# Side-chain swaps in a nanobody against an HxlR-type protein

The target was an HTH hxlR-type domain-containing protein from unclassified Chloroflexota.

Target sequence: MDGEALLDAVARGIRRRVEEQARAEERLARFVFREGEPVAPTPGGATASDWRYFVARTLREAGEPGTLALLERIGPDGRRLAELADGPPGSTDRSALADRVGRLSQAGLLGRELETDRVTLTPLGEALLALADELARRAGEVTP

Starting nanobody, numbered sequentially along the chain: EVQLVESGGGLVQAGGSLRLSCVASGISIAYGRNAWYRQPPGNERDWVATIRGGRTEYADSVKGRFTVSRDNAKNTLYLQMNSLEPEDTATYYCWDGLDKIWGQGTLVTVSS

This is the structural model for those sequences.
Amino acid sequence: MDGEALLDAVARGIRRRVEEQARAEERLARFVFREGEPVAPTPGGATASDWRYFVARTLREAGEPGTLALLERIGPDGRRLAELADGPPGSTDRSALADRVGRLSQAGLLGRELETDRVTLTPLGEALLALADELARRAGEVTP
Amino acid sequence: EVQLVESGGGLVQAGGSLRLSCVASGISIAYGRNAWYRQPPGNERDWVATIRGGRTEYADSVKGRFTVSRDNAKNTLYLQMNSLEPEDTATYYCWDGLDKIWGQGTLVTVSS
Repeated sequence: MDGEALLDAVARGIRRRVEEQARAEERLARFVFREGEPVAPTPGGATASDWRYFVARTLREAGEPGTLALLERIGPDGRRLAELADGPPGSTDRSALADRVGRLSQAGLLGRELETDRVTLTPLGEALLALADELARRAGEVTP
Repeated sequence: EVQLVESGGGLVQAGGSLRLSCVASGISIAYGRNAWYRQPPGNERDWVATIRGGRTEYADSVKGRFTVSRDNAKNTLYLQMNSLEPEDTATYYCWDGLDKIWGQGTLVTVSS
């Protein structure tokens, strides 16, 4: 039983992200010219190989340097972008943080609340943080 | 049914101690982040303590006085509050990050 609920939470998060992106890309395809053809697989037509790809993509994005450390700092009510910054206003650190938040939002790990400029952790982001914590705990255990 | 239920709040004299419990049903709190928050009367909700991956973190205002812990066998999160002060008066809420749910709260009143 030692992690089945956690694995299910991660899997649900990955599926939800794929579904949300597929819907968003379908809407964009109606109104935007594009260079090359985007591939937006629908979850109902996805193969086992497609799901392995989505898992690999998710793990790569969560594994980018500094990503998990950033996610840890975001509570249930989110955090203002200014509160997440480590440097003074207008610094290079502030600009880099804003870019990272943008990429993580597009990756489905973070959400943005427009009215308050708050950054929130999505269900997938929360599940990946929990997965990283549990894997780190197990890797650190002494096996007799 | 998925829920978190806090208990253990009440009226206590300054300098006293209380232990809050948060029992989870329909979910496991063994994984992910769990936290205690508190909302003083007429004020915003403040972070108190977080437990994740065997690690604990505390707000500066409660360090050394409060201890968060989990009992996975009982599916329960605890907050031990010692050396209580009147400014600790608040409704205390537990939170589970993985399932993104809150408890209903338990009131703690610390009198002078």

Every structure and outcome described here was computed, and none was measured.

## Contacts from CDR3 and CDR1

The first design made the swap K100R in the binder's CDR3 loop, where lysine had hydrogen-bonded to the backbone of target L121 and rested against P123. Predicted affinity was higher, and this design became the running best. Arginine kept the same contacts, so they did not explain the gain. Its broad, flat guanidinium group may have suited the site better than lysine's amine.

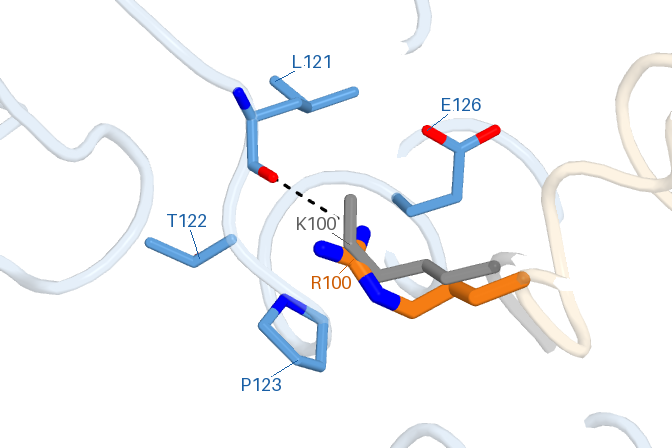
K100R beside target L121, T122, P123 and E126, with the old side chain in gray, the new one in orange and target residues in blue. These views use one predicted model apiece and draw its polar contacts as dashes; the text follows the consensus of the predictions, so the two can differ.

Y31H changed a CDR1 tyrosine that lay against target G3, L6 and E134. The result was a poorer predicted binder, so tyrosine stayed. Histidine touched target D2 and L6 and hydrogen-bonded to E134 and the D2 backbone, while binder L98 lost contact with target A9. A polar group must shed water to bond at an interface, and the new bonds may not have made up for a less hydrophobic side chain beside L6.

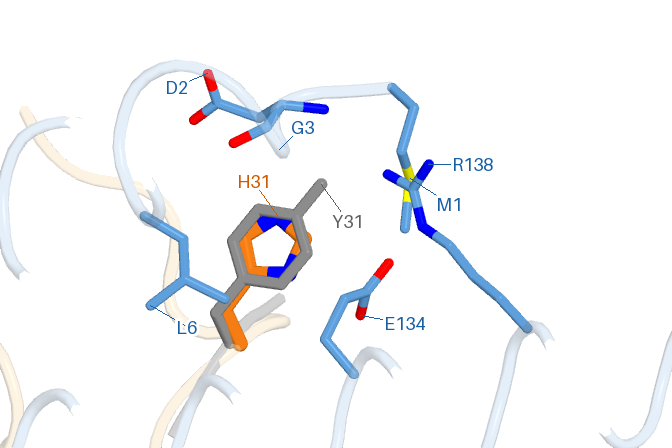
Y31H with target D2, G3, L6 and E134.

R100Y replaced the arginine that bonded to the target's L121 backbone and leaned on P123. The swap was predicted to destabilize the complex greatly, and arginine was retained. Tyrosine preserved those contacts and also reached target T122 and E126. Elsewhere, binder Y37 met target D77, binder W95 met target E126, and binder D99 formed a salt bridge with target R12. The added contacts did not account for the drop. A plausible cause was the loss of positive charge, which both lysine and arginine had supplied near the acidic E126.

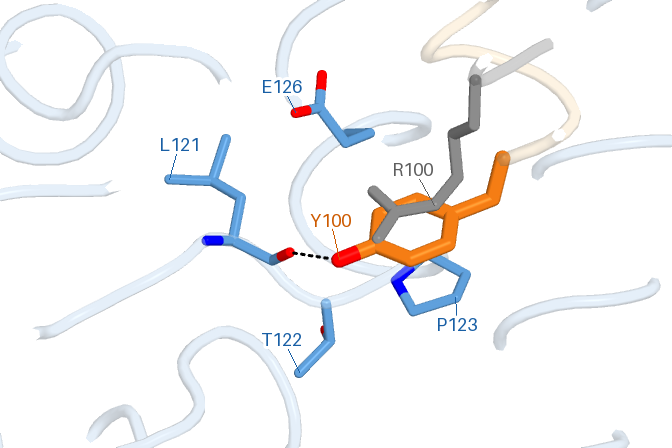
R100Y with target L121, T122, P123 and E126.

## CDR2 and the edges of the interface

G53A added a methyl group to a CDR2 glycine that had no consistent contact with the target. This gave a better predicted binder, and the running best now carried both K100R and G53A. Alanine settled against D133 and R137, one turn apart on a target helix. The methyl probably filled a small gap, and it may also have made the loop less flexible.

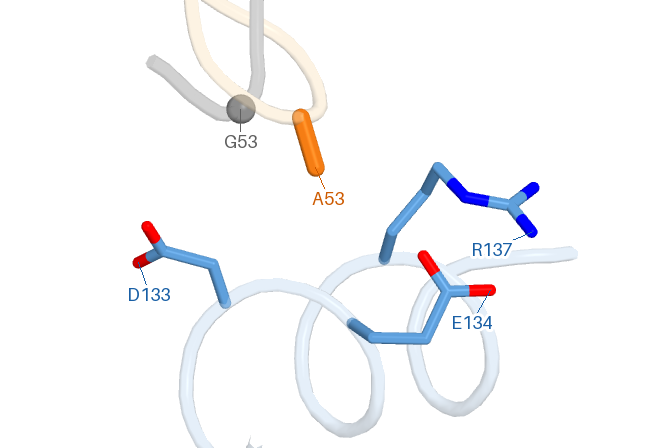
G53A next to target D133, E134 and R137.

In CDR1, A30E put a negative charge in place of an alanine that made no lasting contact with the target. Predicted affinity was essentially unchanged, and the swap was not carried forward. Glutamate found no steady partner either, presumably because it faced solvent.

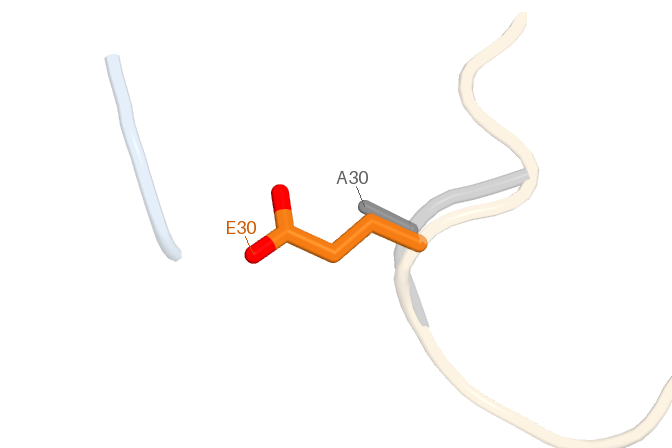
A30E, with no target residue near enough to be drawn.

D99N exchanged a CDR3 aspartate, also without a regular target contact, for its neutral amide. The swap was predicted to stabilize the complex and joined K100R and G53A in the running best. Asparagine did not engage the target either, so direct contacts offered no explanation. Removing a negative charge may have eased longer-range repulsion from a target site rich in acidic residues.

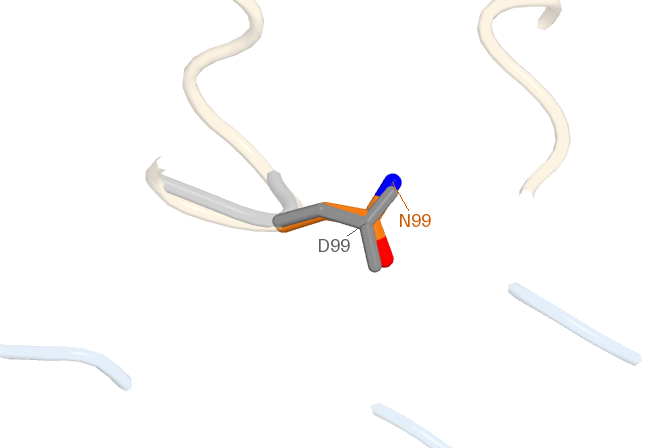
D99N, with no target residue within drawing distance.

## The aromatic cluster around target P76

W95F shrank the CDR3 tryptophan that pressed against target P76 alongside the binder's framework residues Y37 and W102. Predicted affinity was much lower, and the running best kept tryptophan. Phenylalanine still touched P76, but Y37 left the proline to contact target D77 and bond to its backbone, and W102 also picked up D77. Farther away, binder A53 lost target R137 and binder L98 lost target L6. Such widespread changes suggested that the large indole ring helped set how the whole nanobody sat on the target.

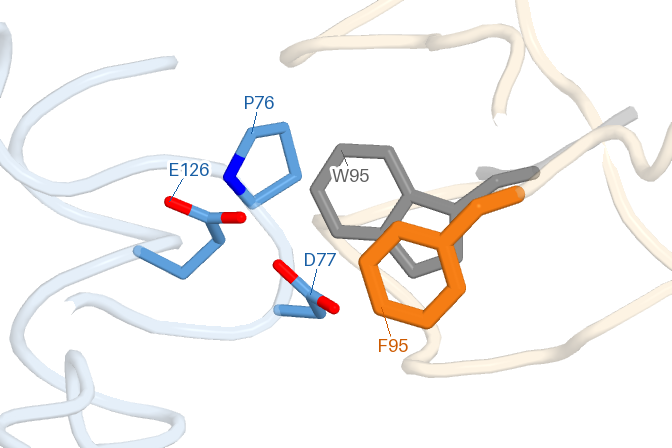
W95F with target P76, D77 and E126.

## CDR1 and CDR2 against the target helices

G32I placed a branched side chain at a CDR1 glycine that only grazed target A130. The design was a far poorer predicted binder and was set aside. No reliable binding arrangement emerged, so its contacts could not be read. There may have been too little room for isoleucine, or the loop may have needed a backbone shape that glycine adopts most easily.

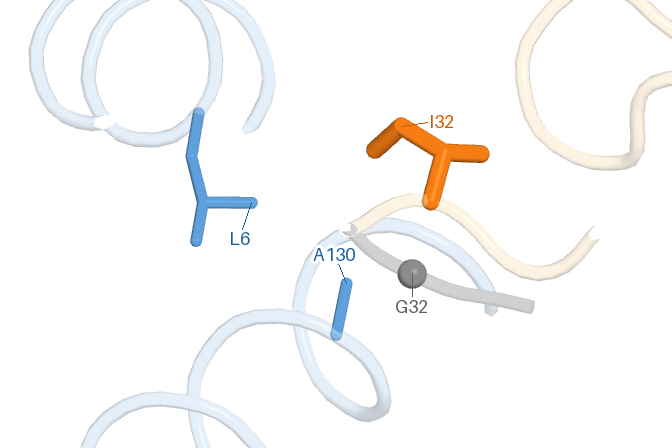
G32I near target L6 and A130.

Y31H was then tried on the updated running best, in which tyrosine touched target G3, L6 and E134 and hydrogen-bonded to the G3 backbone. Predicted affinity was lower, and tyrosine remained. Histidine lay against target D2, L6 and E134, bonding to E134 and the D2 backbone, and binder L98 again parted from target A9. The repeat suggested that the cost came from the more polar ring itself, with or without G53A and D99N.

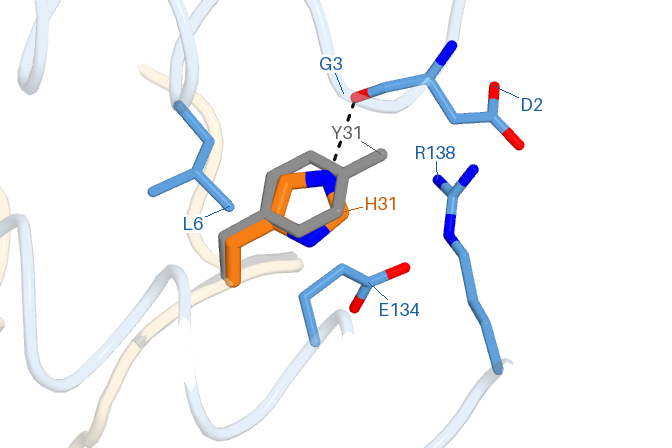
Y31H among target D2, G3, L6, E134 and R138.

R52H altered the CDR2 arginine that rested on target E72 and formed salt bridges with both E72 and D133. A large destabilization of the complex was predicted, so arginine stayed. Histidine touched target E72, L129 and D133 and hydrogen-bonded to D133, but the salt bridges were gone. Binder A53 also lost target R137, and binder L98 lost target A9. Shorter and mostly uncharged at neutral pH, histidine probably could not satisfy both carboxylates as arginine had.

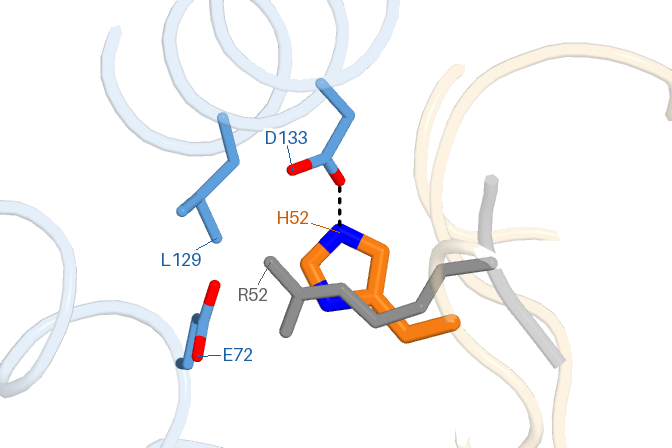
R52H with target E72, L129 and D133.

Y31V put a small hydrophobic residue in place of the tyrosine that contacted target G3, L6 and E134 and bonded to the G3 backbone. The design was about as good a predicted binder as the running best, which stayed as it was. Valine touched only E134. Binder S28 gained a hydrogen bond to target D2, while binder L98 lost target A9. Tyrosine's ring and hydroxyl thus seemed dispensable when the replacement was nonpolar, although the new S28 bond may have offset some loss.

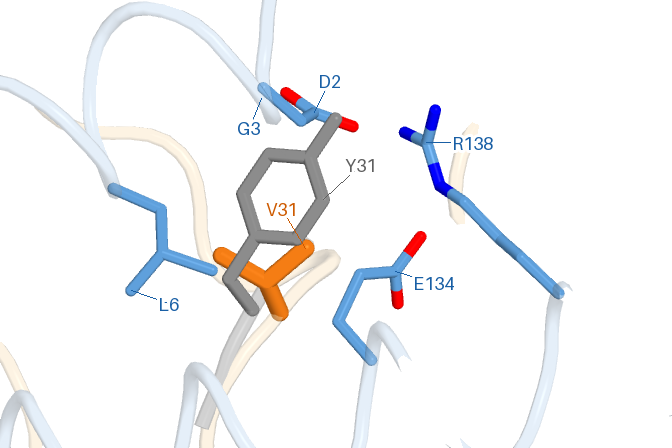
Y31V beside target D2, G3, L6 and E134.

## The P76 patch

W95N replaced the binder tryptophan lying on target P76 with a small polar side chain. This made a much poorer predicted binder, and the swap was dropped. Asparagine still reached P76, but binder W102 no longer did, and binder Y37 gained contact with target D77, including a backbone hydrogen bond. Binder R33 lost its bond to the target's E72 backbone and came against G75, while binder A53 lost target R137. As with phenylalanine, touching the proline was apparently not enough without tryptophan's bulk to hold the neighbors in place.

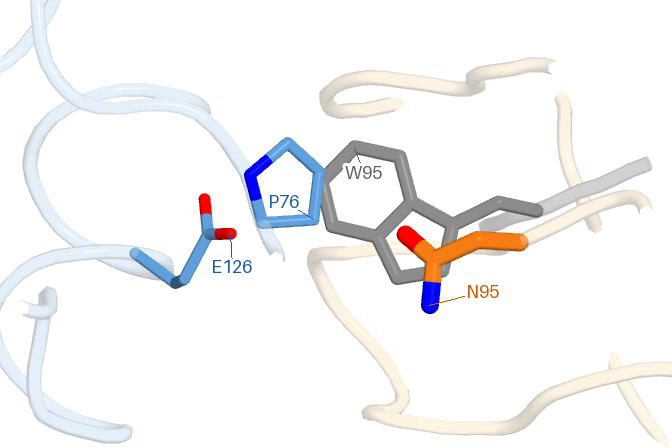
W95N with target P76 and E126.

## CDR1 and the surface around target L6

Y31D introduced a carboxylate where tyrosine had bonded to the target's G3 backbone and lain against G3, L6 and E134. Predicted affinity fell sharply, leaving the running best unchanged. Aspartate merely brushed target M1, and binder L98 lost target A9. That L98 contact had also vanished with valine, so it was unlikely to be the main cause. More probably, a negative charge was unwelcome beside the target's hydrophobic L6 and acidic D2 and E134. This fitted the whole series, with valine tolerated, histidine costly and aspartate far more so.

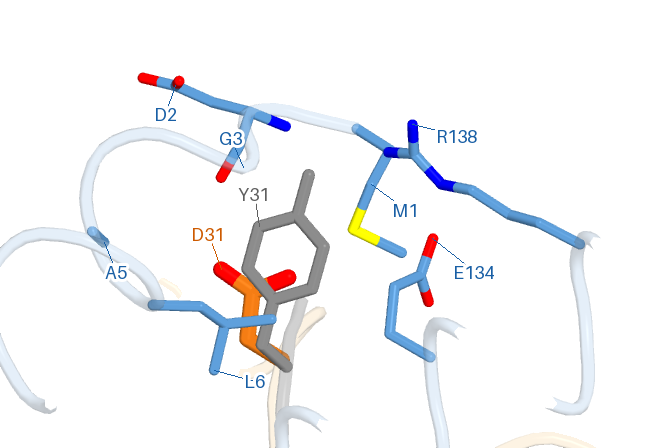
Y31D with target M1, D2, G3, L6 and E134.

G32F set an aromatic ring on the binder glycine that lightly touched target A130. The complex was predicted to be much less stable, and glycine was kept. Phenylalanine contacted target L6, A9 and A130, but binder L98 lost L6 and binder A53 lost target R137. The ring appeared to compete for surface that L98 already covered.

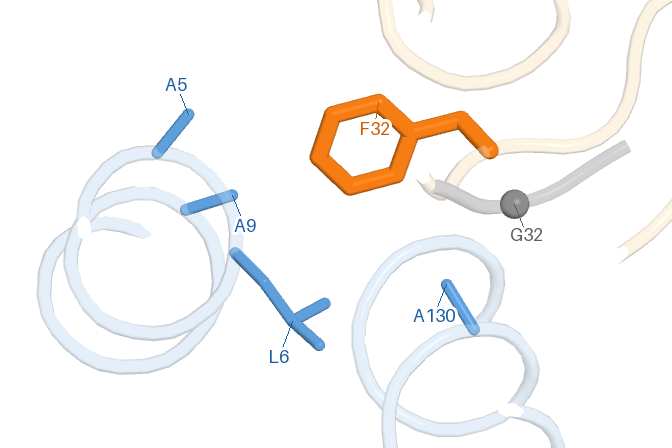
G32F among target A5, L6, A9 and A130.

G32M gave a long, flexible side chain to the same glycine at the edge of target A130. Predicted affinity was far lower, and the swap was not kept. Methionine reached target L6, while binder Y31 lost its contacts with L6 and G3, including the backbone hydrogen bond. Branched, aromatic and flexible replacements had all fared badly, which pointed to a lack of space or a need for glycine's backbone freedom.

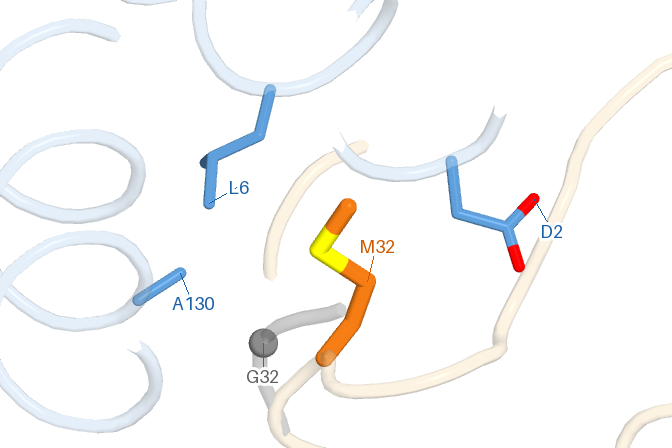
G32M near target D2, L6 and A130.

## The interface as a whole

The best design overall combined G53A, D99N and K100R. Its predicted affinity was far higher than that of the starting nanobody, although confidence in the modelled interface was only moderate.

Final sequence: EVQLVESGGGLVQAGGSLRLSCVASGISIAYGRNAWYRQPPGNERDWVATIRAGRTEYADSVKGRFTVSRDNAKNTLYLQMNSLEPEDTATYYCWDGLNRIWGQGTLVTVSS

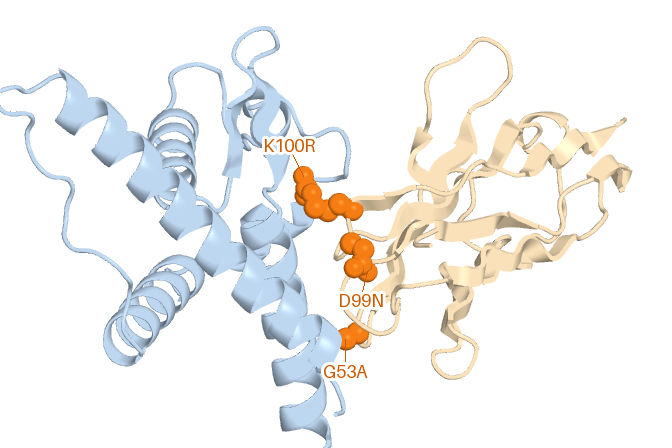
The final complex, with the target in pale blue, the binder in pale orange and the side chains that differ from the start as orange spheres.

The predictions favored a binder that met this acidic site with positive charge. Arginine was preferred at binder position 52, between target E72 and D133, and at position 100, beside target L121 and P123. Binder R33, R45 and R55 formed salt bridges with target E126, D77 and E72, respectively, though none was varied. Neutral asparagine was favored over aspartate at binder position 99.

For packing, the predictions favored tryptophan at binder position 95 against target P76, alanine at 53 against target D133 and R137, and tyrosine or valine at 31. Binder Y37 and W102 also covered P76, and binder L98 lay on target L6, A9 and A127, but these positions went untested. The changes to avoid in the binder were a smaller residue at 95, histidine or especially aspartate at 31, loss of the positive charge at 52 or 100, and a bulky side chain in place of G32, even where the swap added contacts of its own.